# Side-chain swaps in a minibinder for chloramphenicol 3-O phosphotransferase

Target, chloramphenicol 3-O phosphotransferase from Actinomycetes: MSGHVILLNGASSSGKSSIAAELLDVLPGPYFSLPRDAVNSMRSRTQTPEFGTPEFDEVFERTVRGYHRMLAGLAAAGNGVIADHVLRPHWLDDCLEVLREQEVTFVGVHCPVPELRRREQARGDRPAGLAERQYPIAHAHGDYDLECDTSVHSPKECAQLIAEFIDKTGRSRAFARLSQ

Starting 76-residue minibinder: MERLRKLGLEAKEIEVPDPDDPSQIATVLVVDIPAKDYLALKDEIKEYAEEEGFSGETSYADGVTYELVIRFYRKR

Co-folded model of the target and the binder:
Amino acid sequence: MSGHVILLNGASSSGKSSIAAELLDVLPGPYFSLPRDAVNSMRSRTQTPEFGTPEFDEVFERTVRGYHRMLAGLAAAGNGVIADHVLRPHWLDDCLEVLREQEVTFVGVHCPVPELRRREQARGDRPAGLAERQYPIAHAHGDYDLECDTSVHSPKECAQLIAEFIDKTGRSRAFARLSQ
Amino acid sequence: MERLRKLGLEAKEIEVPDPDDPSQIATVLVVDIPAKDYLALKDEIKEYAEEEGFSGETSYADGVTYELVIRFYRKR
């Protein structure tokens, strides 16, 4: 029996990591939290090509594709996995292929741009305006199993809504629709 | 920080708890740079940071927008 993937997608600072932390406390059975940024930080620093080169772009692409396969591997062994991602369209395409054998609950995590700017400024660890520029790219595909707005619901409330969706739904449908 | 801004870079200083002693404050120099400018400007950014007493470098590169933030750390 294959495990379950909860794919949280949204711009930087939208609240995905906070939602993931809350989900770990409420979902039945153990889930792994595996954010893309954690995998990116595992790559050797001294052997990664320099930012701004085509060689770096290729390494980064392989890192993201590897991340998707780590999600699939955990799920194939029967584990629950919470992914925290900022998708580009071709990365979504790779997810659709790589996770085709898995149950995937696809969650859009939103936050209005003024609030994203405020959160981003408070963090200080991301380029200014990053979230605003990511937002239309991350949500370009326009289809999810459910969506939440972290300016309306707290991360705990969002996690509860996701857990309720999973409990009441026999099979999530967004990945099947997007695969057409 | 005027020197970095004359290069067209977004730069700021923020205060955070010192990671080695959370009861103390450390200053972080934060520099935003698009990928297209990094190779040309990286040495000047690092030289400025060193001259201003900053050490310890971390960075975050974004593959969605092709942007980088570089941070340097200074204890008081």

The target site includes a loop bearing Glu50 and Phe51, another running from Gly124 to Ala128, and a patch around Arg88, Trp91 and Gln134. The binder meets them with helix 2, its strands and a loop. Every structure and binding verdict here is computed rather than measured.

## G63I and L68D

Problem: In predicted binding, is the G63I/L68D mutant an improvement or a regression from the start?

Solution: A large regression. Binder Gly63 originally hydrogen-bonds through its backbone to target Arg88, while binder Leu68 rests against target Phe51. The mutant cannot be placed reliably. Loop crowding or charge beside an aromatic ring could be responsible.

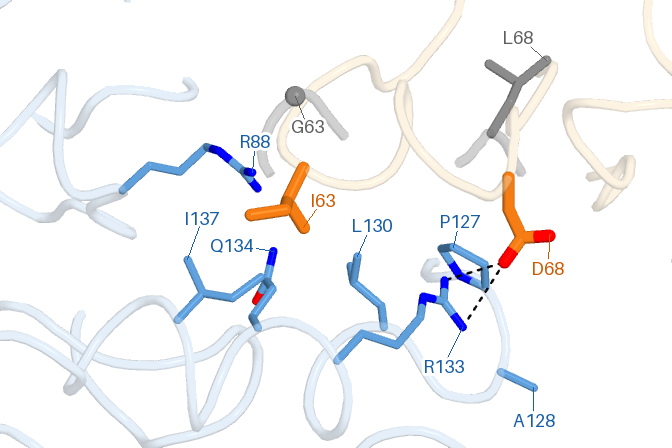
G63I and L68D, with target residues including Arg88 and Gln134 in blue, old side chains in gray and new ones in orange. In every panel, a dashed line is a polar contact in that particular model; only those that persist from model to model count as bonds in the text.

## L39E

Problem: How does predicted affinity change with L39E?

Solution: It falls sharply. Leu39, on binder helix 2, touches target Glu50 and Thr53. Glutamate leaves no dependable binding arrangement, perhaps because Glu50 repels it.

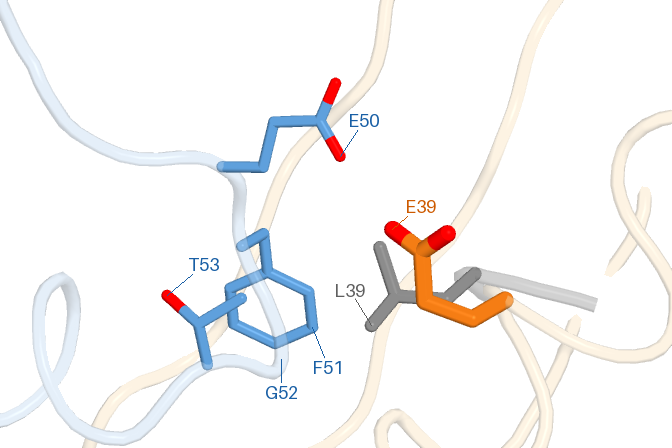
L39E beside target Glu50 through Thr53.

## L68A

Problem: Is L68A expected to make the binder stickier?

Solution: Yes, stickier, and it enters the parent sequence, the best design so far. On binder strand 4, alanine contacts target Phe51 as leucine does, and binder Glu67 gains contact with target Leu130. A smaller nonpolar group may let the strand settle better.

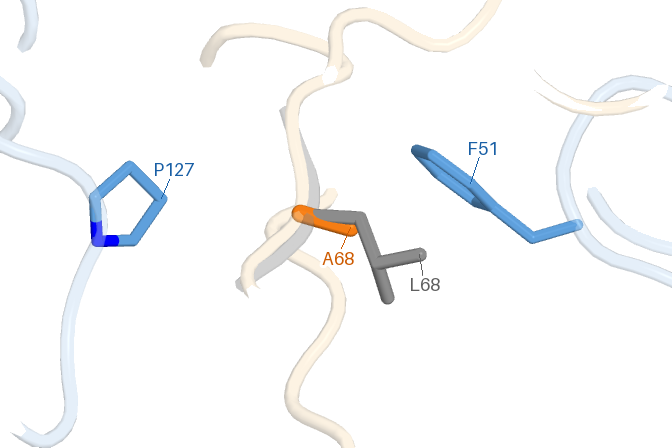
L68A with target Phe51 and Pro127.

## I14R and V69S

Problem: Do I14R and V69S enhance predicted affinity over the parent sequence?

Solution: Yes, and both carry forward. Binder Ile14 has no steady partner, whereas arginine grazes target Gln121 through Gly124. Binder Ser69 retains valine's contacts with target Arg126 and Pro127. Polar groups may suit this region, but neither swap is tested alone.

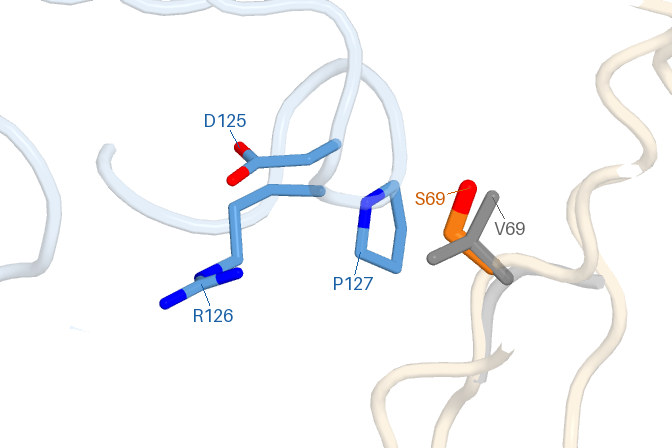
V69S beside target Arg126 and Pro127.

## A68D

Problem: In brief, what is the predicted binding consequence of A68D?

Solution: Steep decline. Binder Ala68 lies against target Phe51, and aspartate leaves the docking uncertain, probably because burying charge there is costly. Aspartate alone could therefore account for the G63I/L68D result.

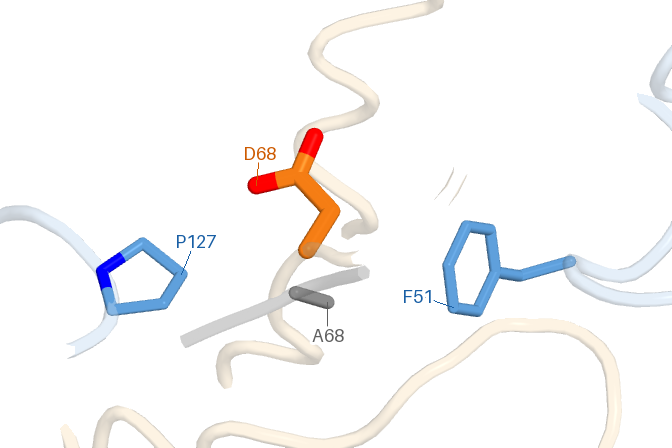
A68D with target Phe51 and Pro127.

## R71A

Problem: Is R71A a predicted improvement or regression in binding?

Solution: A major regression. Arg71, on binder strand 4, reaches target Asp125; with alanine, no trustworthy complex emerges. A long, positive side chain plausibly complements that acidic residue.

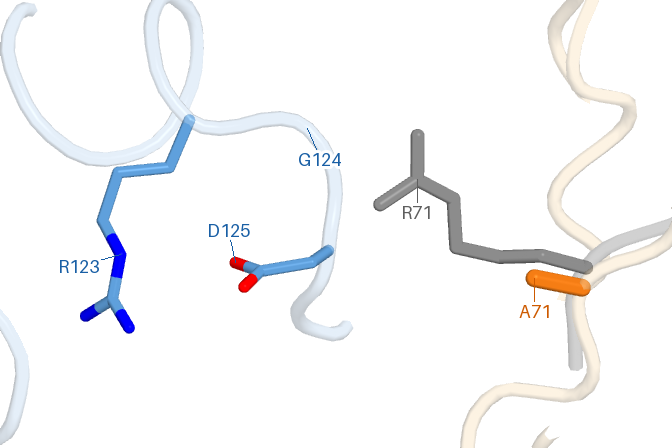
R71A near target Arg123, Gly124 and Asp125.

## R14V and A61L

Problem: What happens to predicted affinity with R14V and A61L?

Solution: It drops steeply. Binder Val14 loses arginine's faint contacts around target Gln121. Binder Leu61 keeps alanine's contact with target Phe51 and adds Phe56, while target Leu130 trades binder Glu67 for Tyr60. These contacts do not clearly explain the loss, and either swap could cause it.

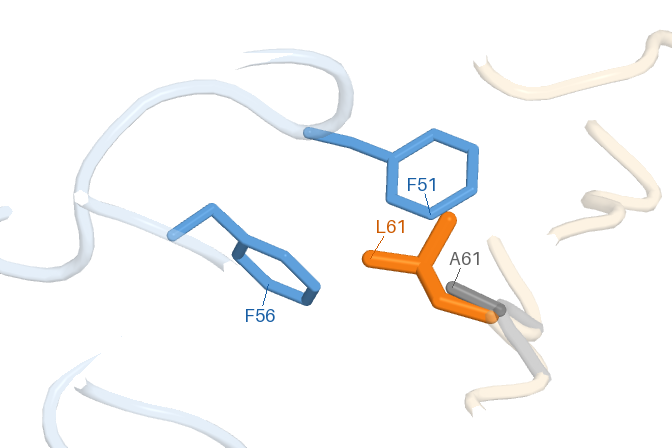
A61L with target Phe51 and Phe56.

## L39P

Problem: Does L39P make the modelled binder stickier?

Solution: No, less sticky. Binder Pro39 touches target Gly52 in place of Glu50 and Thr53. Lacking a backbone amide hydrogen, proline may also distort helix 2.

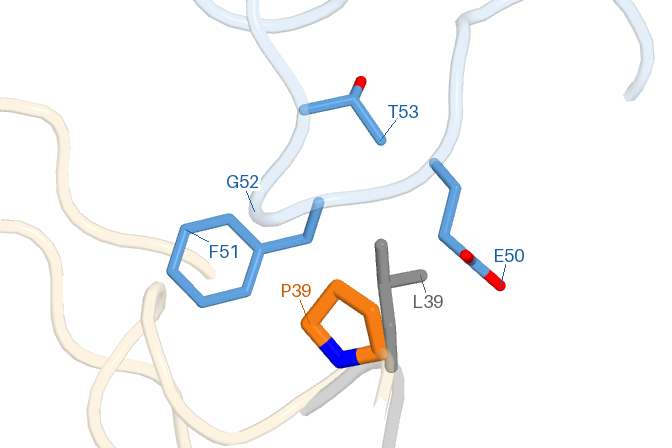
L39P beside target Glu50, Gly52 and Thr53.

## K12R

Problem: Does the K12R mutant show enhanced computed affinity?

Solution: Yes, and it becomes the parent sequence. Lys12, on binder strand 1, makes no lasting contact, but arginine hydrogen-bonds to the backbone of target Gly124 and Arg126. Binder Arg14 also settles against Gly124. Arginine's broad array of donors probably bridges this loop better than lysine's single amine.

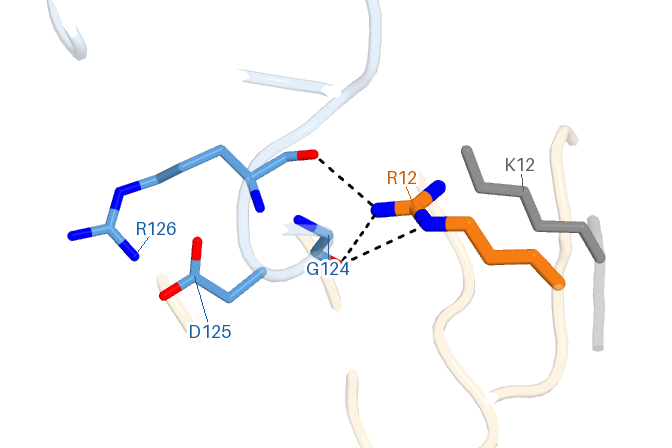
K12R with target Gly124 through Arg126.

## L39S and Y60E

Problem: Briefly, what do L39S and Y60E do to predicted binding?

Solution: They weaken it greatly. Binder Ser39 gives up leucine's contacts with target Glu50 and Thr53, while binder Glu60, like tyrosine, touches target Arg126. Binder Tyr66 and Ser69 lose target Asp57 and Pro127, respectively. Reduced packing may be the cause, though the swaps' shares are unknown.

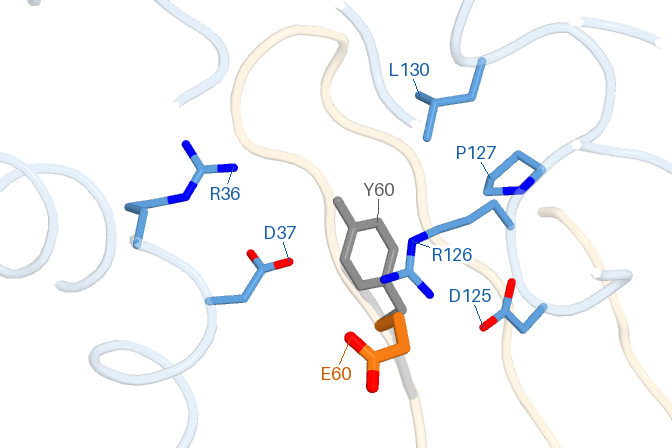
Y60E amid target residues including Asp37, Asp125 and Arg126.

## D32E

Problem: Against the parent sequence, is D32E an improvement or a regression in modelled binding?

Solution: A severe regression. Asp32, on binder strand 2, touches target Pro127 and hydrogen-bonds to the backbone of Ala128. With glutamate, the binder's placement becomes unreliable. The charge is unchanged, so the extra methylene presumably spoils the fit.

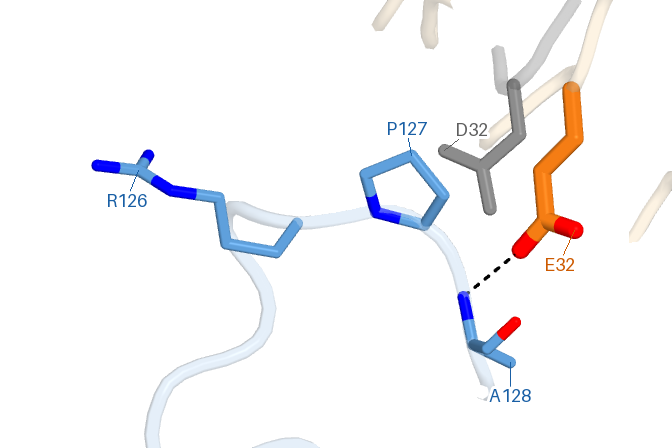
D32E beside target Pro127 and Ala128.

## S59M

Problem: How does predicted affinity respond to S59M?

Solution: It rises, and the swap is kept. Ser59, on binder strand 3, has no consistent partner; methionine reaches target Phe51, whose ring likely suits a flexible nonpolar chain. Binder Asp62 gains a salt bridge to target Arg36, although binder Arg14 slips off target Gly124.

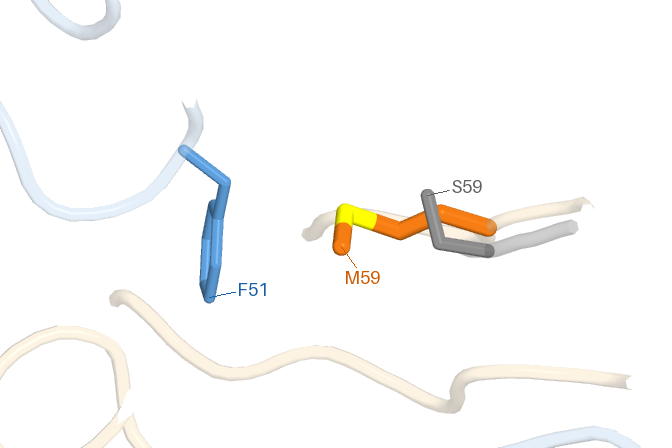
S59M with target Phe51.

## Y60N and V64E

Problem: Are Y60N and V64E predicted to make the binder stickier?

Solution: No, far less sticky. Binder Asn60 still touches target Arg126 and adds a hydrogen bond to the Asp125 backbone. Binder Glu64 keeps most of valine's contacts and bonds with target Arg36 and Gln134, but loses Ile137. Meanwhile, binder Asp62 loses its own bonds to Arg36 and Gln134. Competition for partners, charge in a largely nonpolar patch or the missing tyrosine ring could each contribute.

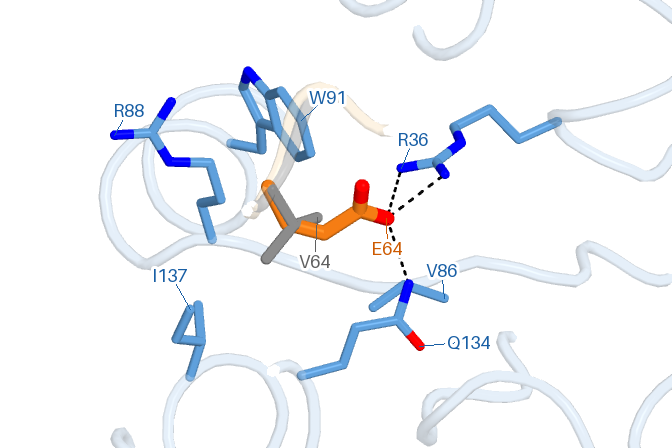
V64E among target residues including Arg36, Trp91 and Gln134.

## E10N

Problem: Does E10N enhance expected affinity?

Solution: No, it is comparable, so the parent sequence stands. Glu10, in a binder loop, has no steady contact, and asparagine only brushes target Ala128. Binder Arg14 regains target Gly124 without evident benefit.

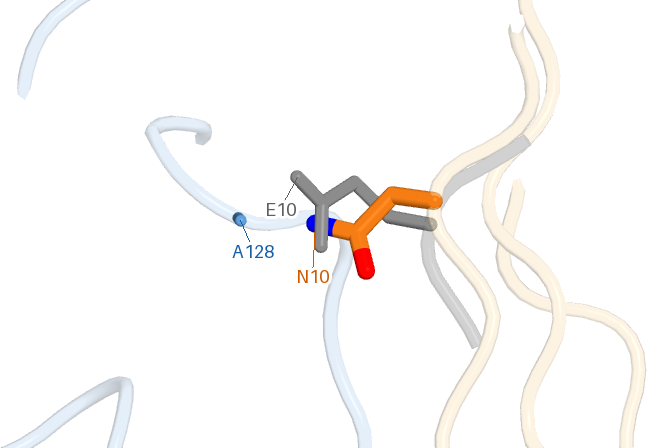
E10N near target Ala128.

## V16E

Problem: What is the predicted binding consequence of V16E?

Solution: Negligible, and the swap is not kept. Val16, on binder strand 1, lacks a stable partner, and glutamate merely skims target Arg123. Binder Arg14 and Arg71 gain contacts around target Gly124 while binder Arg12 loses its hydrogen bond there, changes that may cancel.

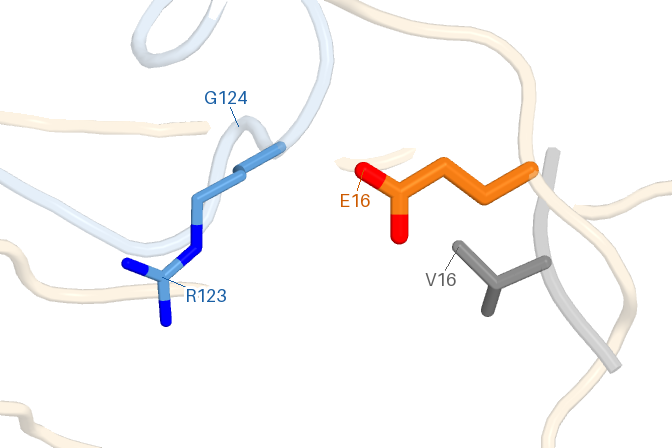
V16E near target Arg123 and Gly124.

## What the target wants

The best design carries K12R, I14R, S59M, L68A and V69S, with a confidently modelled interface and far better predicted binding than the start: MERLRKLGLEAREREVPDPDDPSQIATVLVVDIPAKDYLALKDEIKEYAEEEGFSGETMYADGVTYEASIRFYRKR

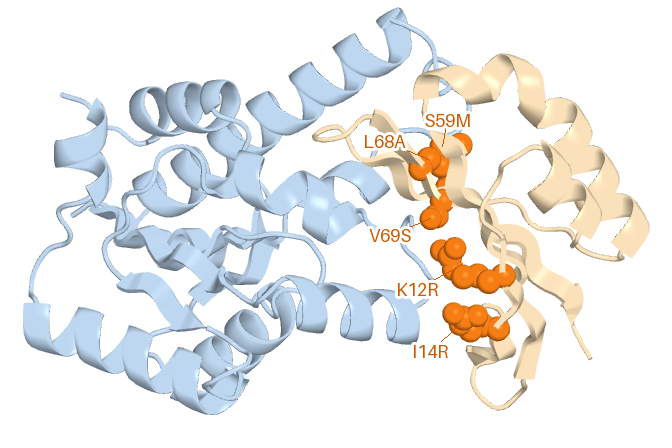
The final complex, with the target pale blue, the binder pale orange and side chains that differ from the start as orange spheres.

Around target Glu50 and Phe51, the predictions favor nonpolar binder side chains of suitable size: Leu39, long Met59 and small Ala68. Along target Gly124 to Ala128, they favor backbone hydrogen bonds from binder Arg12 and short Asp32. They also prefer arginine to alanine at binder position 71, although its contact is not evident in the final model.

Binder Val64 against the target's Trp91 patch, along with binder Arg14, Tyr60, Ala61 and Ser69, has support only from paired swaps.

The predictions disfavor acids at binder positions 39 and 68, proline at 39 and a longer acid at 32. Extra contacts alone do not ensure better predicted binding, especially when they displace existing ones.